# A minibinder against a Corynebacterium putative phosphatase

The starting design was a 64-residue minibinder that rested two helices and the loop between them against a largely helical patch of a putative phosphatase from Corynebacterium.

Target sequence: MSILLLDVDGTLIDSLPGIRAGFLHTLDQMGWEHPSEEFTRLIAGPPMEVTLQKVGMTPEQAREGLGIYLDYTAGGGWADATTFPGMLDLVRTWKEQGLTLATATSKGEGFARKILDREGFLPYLDFLGAAEEDGQRRSKTAVIDYVLSSNGWKGQTSDILMVGDRSHDIEGAAHFHLDTVAVSWGYGTADEWAHARYIAHTPQELEGIVHDWLHNTSSTRG

Starting design: MKLTDRQRRRAEALKEAFEANGVSFDPEDFGVDDMTDEEFAEFFEFQKNILVSEMGVSEAVFDV

Co-folded model of the target and the binder:
């Protein structure tokens, strides 16, 4: 069984507009100054609570800010996102080829389900791995643990490939000994991809990488 | 090769921090008892960086 773990924000879906607007709204509501534009471009992917601590909030302040951010997102921010060109067709192709597909996203599960449904991904996903809005599963590593545990996949790490755009995708996957493809069209930087096994610059390159990966894992038996 | 007392305390700090953040963690799954001191240091720094960067754990937690 060959399994792909798919990040959402920055991999399948271009969600930075909604995330950025919600983040800045939260800072305004809490009386915090906006950080640099460079910082703001890198906020998609990591849990929002961690991002809020990085601008100087205490854990308690970041928890309050998370509530404001989630209210903004529920009020419409979740929908301010679009599918990256080619990714829906590619996910459909992978499902038709017999791959098992699961998400592994730090996005809250309710919002992940809504946007994946609206964009047409849900019929192809065998499992939706996402963060809890109220709980301990908020990081990429915690989400990957949840996905592997819920499906009994912890004994199958050589059959799993993680696809993501940020360092936490690569590092979280490495924690579980999973290989990673970094995708360059999302929100990460080249320094973040240094430890990825593969780098894809287009969906076509990603398709080729997955194809070669499938044949390598198959051929180790023969 | 067995962990030193300090290495054991560090592995326990990792386990406690990961479990507090929703990740099941057992150092034995990484083969820590077979690591050299240098390998353990690299393992520890890698795991600590995940906790600090992804989960907002204070580095001071690992001053054991």
């Amino acid at each position: 069984m060959s399994i792909l773990l798919l990040d959402v924000d920055g991999t399948l879906i271009d969600s930075l507009p909604g995330i950025r607007a919600g983040f800045l709204h939260t800072l305004d509501q809490m009386g915090w100054e906006h950080p640099s534009e460079e910082f703001t471009r890198l906020i998609a992917g990591p849990p929002m609570e961690v991002t809020l601590q990085k601008v100087g909030m205490t854990p308690e302040q970041a928890r309050e800010g998370l509530g404001i951010y989630l209210d903004y997102t529920a009020g419409g921010g979740w929908a301010d996102a679009t599918t990256f060109p080619g990714m829906l067709d590619l996910v459909r192709t992978w499902k038709e080829q017999g791959l098992t597909l699961a998400t592994a996203t730090s996005k809250g599960e309710g919002f992940a389900r809504k946007i994946l449904d609206r964009e047409g991904f849900l019929p192809y996903l065998d499992f939706l791995g996402a963060a809890e809005e109220d709980g301990q599963r908020r990081s990429k590593t915690a989400v990957i643990d949840y996905v592997l545990s819920s499906n009994g996949w912890k004994g199958q790490t050589s059959d799993i490939l993680m696809v993501g755009d940020r360092s936490h995708d690569i590092e979280g996957a490495a924690h579980f000994h999973l290989d990673t493809v970094a995708v360059s069209w999302g929100y990460g930087t080249a320094d973040e991809w240094a430890h990825a096994r593969y780098i894809a610059h287009t969906p076509q390159e990603l398709e080729g990488i997955v194809h070669d990966w499938l044949h390598n894992t198959s051929s180790t038996r023969g | 090769m067995k962990l030193t007392d300090r290495q054991r305390r560090r592995a326990e700090a990792l386990k406690e921090a990961f479990e507090a953040n929703g990740v099941s963690f057992d150092p034995e799954d990484f083969g820590v008892d077979d690591m050299t001191d240098e390998e353990f240091a690299e393992f520890f720094e890698f795991q600590k960086n995940i906790l600090v960067s992804e989960m907002g754990v204070s580095e001071a937690v690992f001053d054991v």

The binder's F18, F25 and F30 gathered around target H175, while its V23 and S24 lay against target D145. Its second helix contributed F46, Q47, I50, E54 and M55, spanning the target from H175 to S139 and T141.

All structures and binding outcomes here are predictions, with no experimental measurement behind them. Each step mutated the binder and was compared with the baseline, the best design up to that point.

## The contacts around target H175 and T141

The first step combined F30→Y and E54→M. F30 had packed against target H175 and H177, while E54 had touched target S139 and H168 and hydrogen-bonded to the backbone and side chain of T141. The variant ranked far worse, and no reliable binding pose emerged. Methionine cannot reproduce those hydrogen bonds, but the added tyrosine hydroxyl may also have mattered.

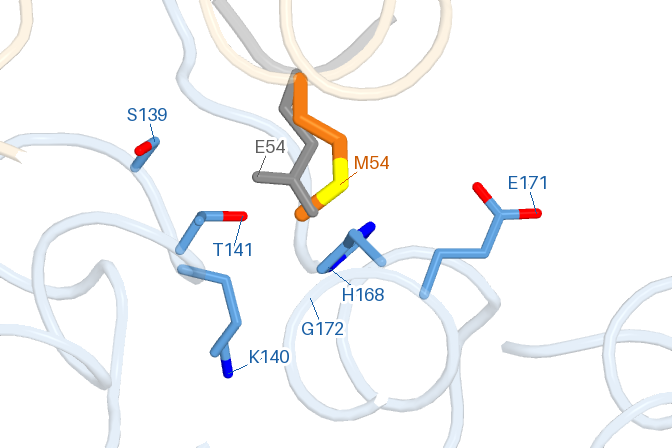
E54→M near target S139, T141 and H168, with the old side chain in gray, the new one in orange and target residues in blue. The close-ups each come from a single predicted structure, whose polar contacts are dashed; the text follows the consensus of the predictions, so the two can differ.

Next, F18→L replaced a first-helix ring that had rested on target H175. Predicted affinity decreased sharply, and the binder could not be placed with confidence. A smaller, branched leucine probably could not match the flat face that phenylalanine offered the histidine.

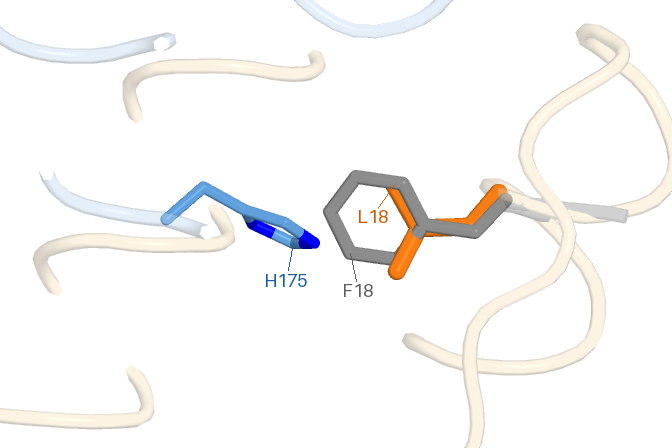
F18→L beside target H175.

E54→L, made alone, exchanged the carboxylate bonded to target T141 for a hydrocarbon. It was predicted to be strongly deleterious, leaving the pose uncertain. Leucine would deprive the threonine of its polar partner, which suggested that this site needed hydrogen bonding.

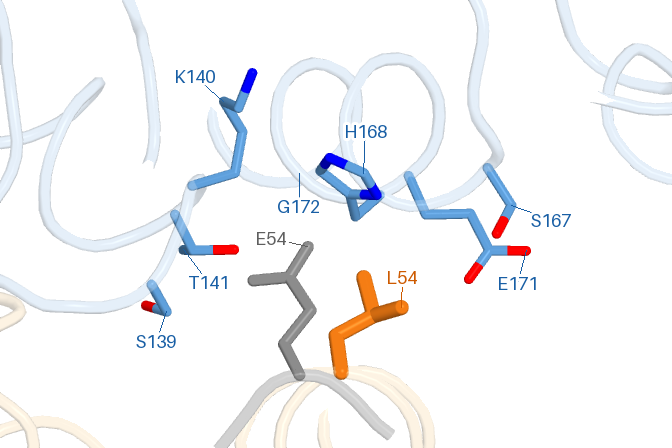
E54→L among target S139, T141 and H168.

F18→W was then paired with E19→I. F18 had contacted target H175, whereas E19 had only grazed target Q136. The pair was predicted to bind much worse and gave no dependable pose. Tryptophan may have been too bulky, or isoleucine may have disturbed the first helix; the effects could not be separated.

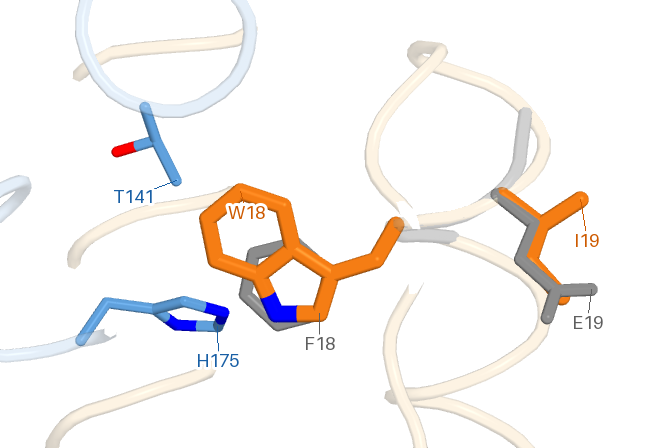
F18→W and E19→I, overlaid on the baseline pose near target T141 and H175.

E54→D and M55→L together altered the second helix, where E54 had bonded to target T141 and M55 had packed on target S139 and T141. The modelled interaction got much weaker, with no well-defined complex. Aspartate has less reach than glutamate and leucine is less flexible than methionine, so either might have spoiled the fit.

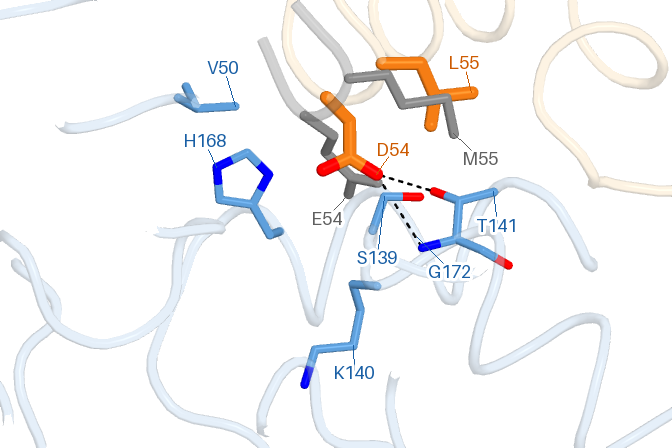
E54→D and M55→L near target V50, S139, T141 and H168.

## The loop beside target D145

S24→W put a large ring on a loop residue whose backbone had hydrogen-bonded to target D145. This ranked far below the baseline and yielded no trustworthy pose. Tryptophan retains the backbone group, so crowding or a changed loop shape was a plausible cause.

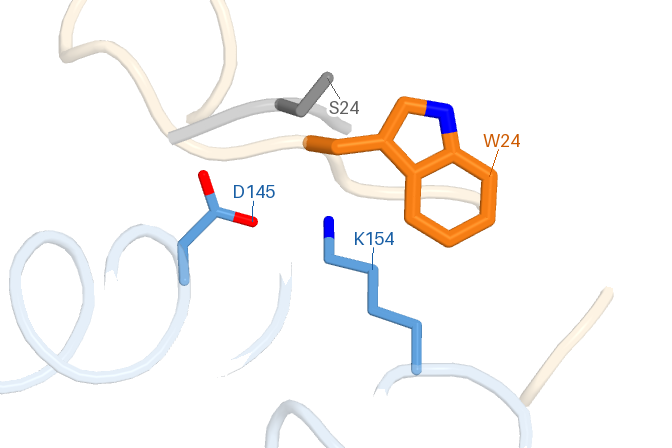
S24→W near target D145 and K154.

The following step joined E19→P, at the marginal contact with target Q136, to S24→L, at the backbone bond to target D145. Predicted affinity fell steeply, and the placement was again unresolved. Proline tends to disrupt helices, and leucine added nonpolar bulk near a charged residue; either could have been responsible.

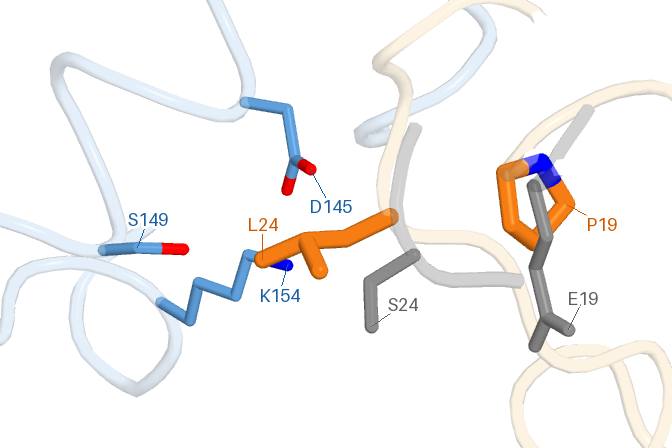
E19→P and S24→L, overlaid on the baseline pose near target D145, S149 and K154.

## The second helix and its surroundings

I50→F enlarged a side chain that had nestled among target T141, E171 and H175. The mutation was predicted to be highly deleterious, and no convincing pose was found. The space between these residues probably could not accommodate a rigid ring.

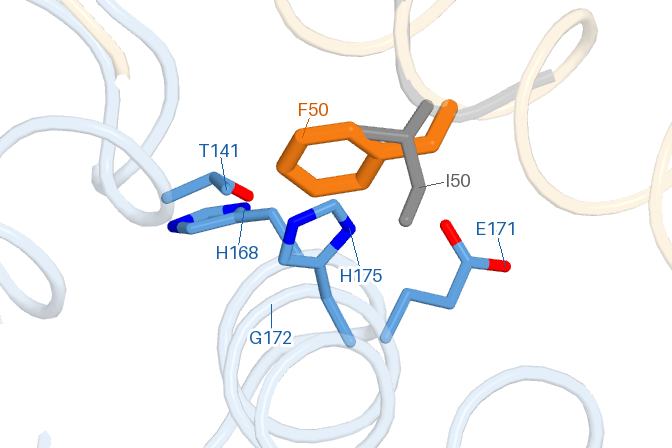
I50→F, overlaid on the baseline pose among target T141, E171 and H175.

E54→D returned, this time with G56→A. E54 had bonded to target T141, while G56, in a loop, had made no consistent target contact. The combination was predicted to be roughly neutral and was not carried forward. D54 kept the glutamate's contacts and added a bond to the backbone of target K140, and A56 touched target V50. Aspartate was thus tolerable here, which cast suspicion on M55→L in the earlier pair, although A56 might have been compensating.

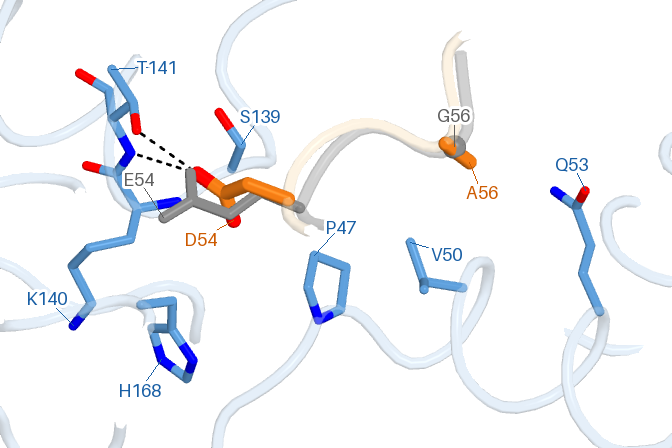
E54→D and G56→A near target V50, K140, T141 and H168.

E54→Q swapped the carboxylate facing target S139, T141 and H168 for an amide of the same length. The design was predicted to bind far better and became the baseline. Q54 preserved the bonds to T141 and the packing on H168, no longer packed on S139, and gained a hydrogen bond to the H168 backbone. An amide can donate as well as accept hydrogen bonds, which likely let it bridge both target segments. Removing a negative charge near target E171 may also have helped.

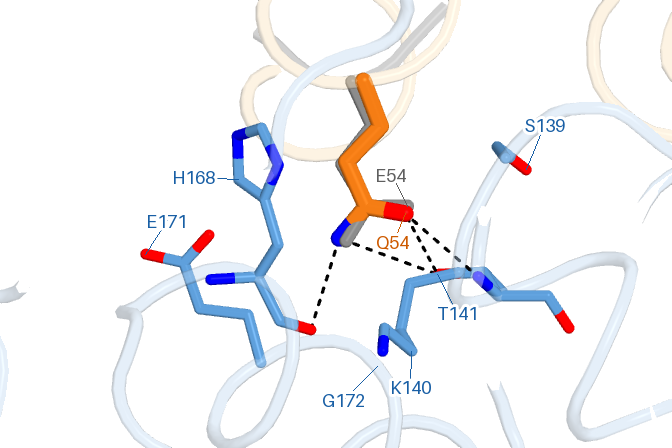
E54→Q among target T141, H168 and E171.

With Q54 in place, Q47→E made the opposite exchange at a residue that had hydrogen-bonded to target H175. The modelled interaction got stronger, and the mutation was kept. E47 bonded to the same histidine, so the contacts alone did not explain the gain. A carboxylate may simply be the better acceptor, especially if the histidine carries some positive charge.

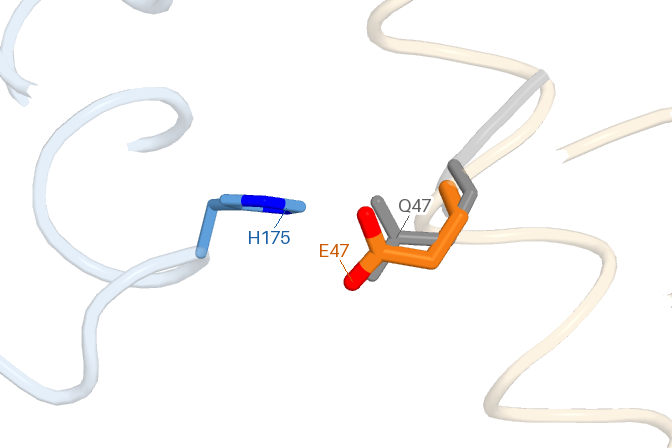
Q47→E beside target H175.

S24→D was next combined with the reversion Q54→E. The S24 backbone had bonded to target D145, and Q54 had linked target T141 and H168. This variant ranked worse and was set aside. D24 kept the backbone bond but brought its negative charge close to D145. E54 still bonded to T141 and reached the backbone of target K140, but lost the bond to H168. Both charge repulsion and loss of the amide could have contributed.

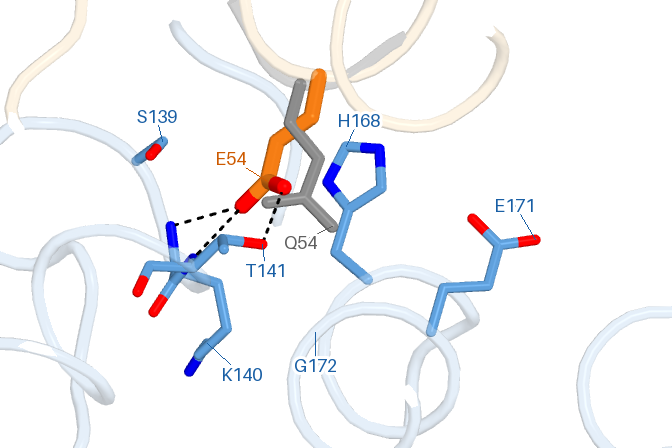
Q54→E near target K140, T141 and H168.

## The margins of the interface

A11→L in the first helix and S58→P in the tail changed residues that had no persistent contact with the target. Predicted affinity increased, and both mutations entered the baseline. Neither new side chain made a steady target contact, but the backbone of binder D29 gained a hydrogen bond to target H177. Better internal packing or a stiffer tail might have acted indirectly, though neither mutation could be credited alone.

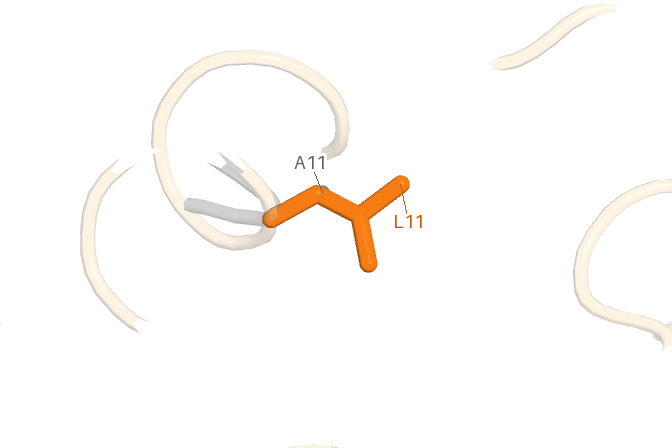
A11→L, with no target residue close enough to be drawn.

A20→I enlarged a first-helix residue that, in this baseline, only brushed target Q136. The ranking was essentially unchanged, so alanine stayed. I20 bonded to Q136 through its backbone, as A20 had in the starting design, suggesting that the larger side chain added little.

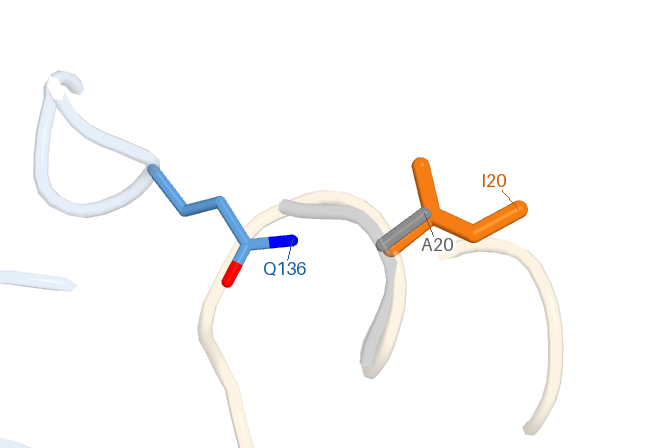
A20→I beside target Q136.

## The target-facing side of the second helix

Q54→N shortened by one carbon the amide that had bonded to target T141 and H168. The variant was predicted to bind much worse. N54 still packed on H168 but lost the hydrogen bonds, so the amide apparently needed glutamine's reach. Length was probably not the whole explanation, since the equally short aspartate had bonded to T141 in an earlier design.

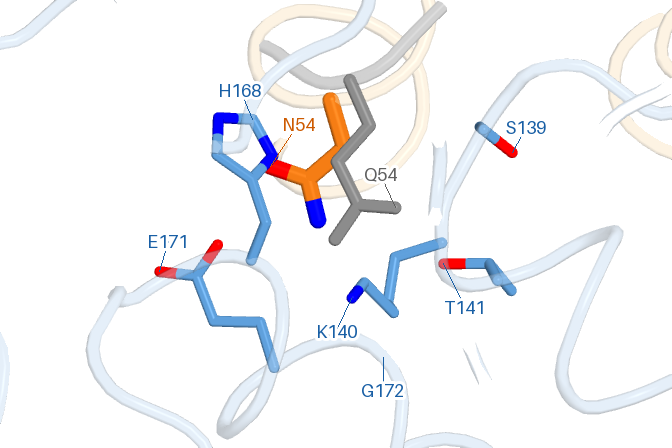
Q54→N near target T141 and H168.

I50→N introduced a polar group where isoleucine had packed against target T141, E171 and H175. The modelled interaction became far weaker. N50 hydrogen-bonded to T141, but the packing disappeared, along with a bond that binder N49 made to target E171 in the baseline. Taken with I50→F, this suggested that the site needed a nonpolar side chain of about isoleucine's size.

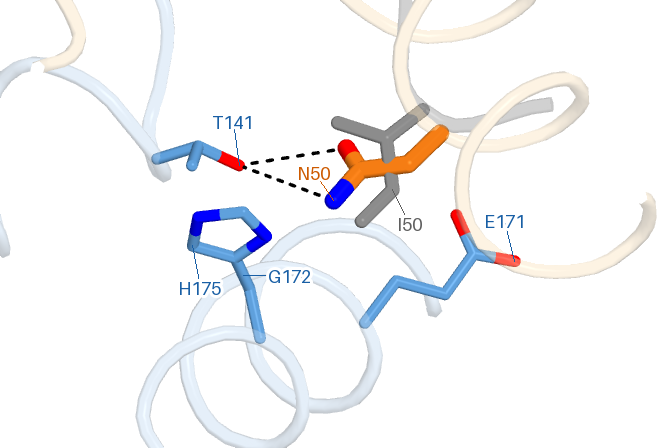
I50→N among target T141, E171 and H175.

E47→M replaced the carboxylate bonded to target H175 with a nonpolar chain. It ranked far worse. The binder adopted a different pose, in which M47 only skimmed target T202 and P203. Glutamine and glutamate had both bonded to H175, so a polar partner for that histidine probably helped fix the binder's position.

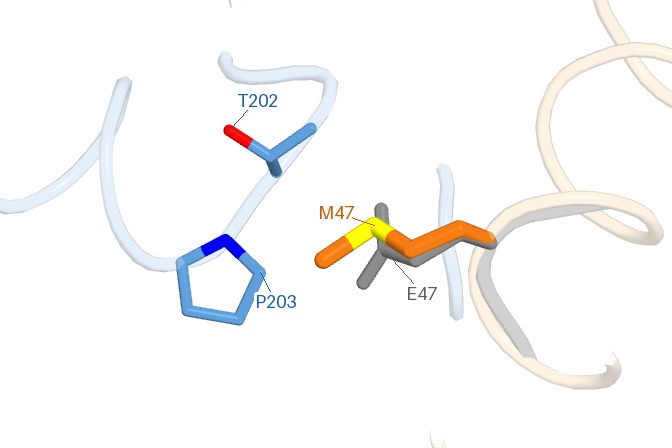
E47→M near target T202 and P203, with the previous binder overlaid on the variant's pose.

## What the target asks of a binder

The best design carried A11→L, Q47→E, E54→Q and S58→P. It ranked far better than the start, and its interface was predicted with confidence.

Final design: MKLTDRQRRRLEALKEAFEANGVSFDPEDFGVDDMTDEEFAEFFEFEKNILVSQMGVPEAVFDV

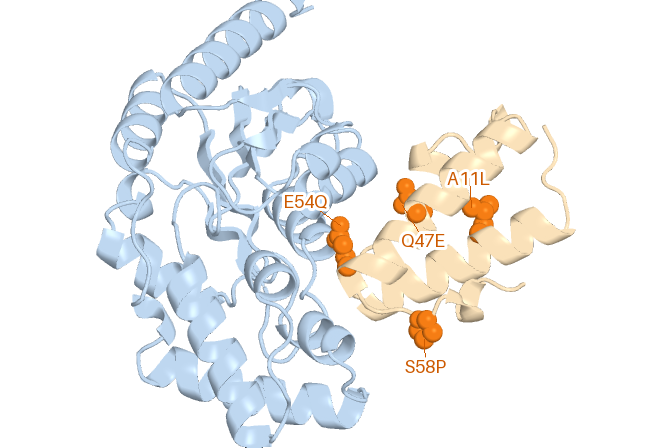
The final complex, with the target in pale blue, the binder in pale orange and the mutated side chains as orange spheres.

The predictions favored an interface built around target H175 and T141. H175 was best served by glutamate at binder position 47 and phenylalanine at 18, with the binder's F25 and F30 alongside. Position 50 favored isoleucine, packed against both target residues. Position 54 favored glutamine, whose amide linked target T141 to the H168 backbone and gave the clearest predicted gain from a single mutation. A small, uncharged serine at 24 suited the loop beside target D145. The binder's V23, F46 and M55 supplied further packing, although none was tested alone, and L11 and P58 were favored as a pair.

The predictions argued against nonpolar residues at binder positions 47 and 54, asparagine at 54, a ring or a small polar group at 50, leucine at 18 and bulk at 24. More tentatively, they also disfavored a negative charge next to target D145.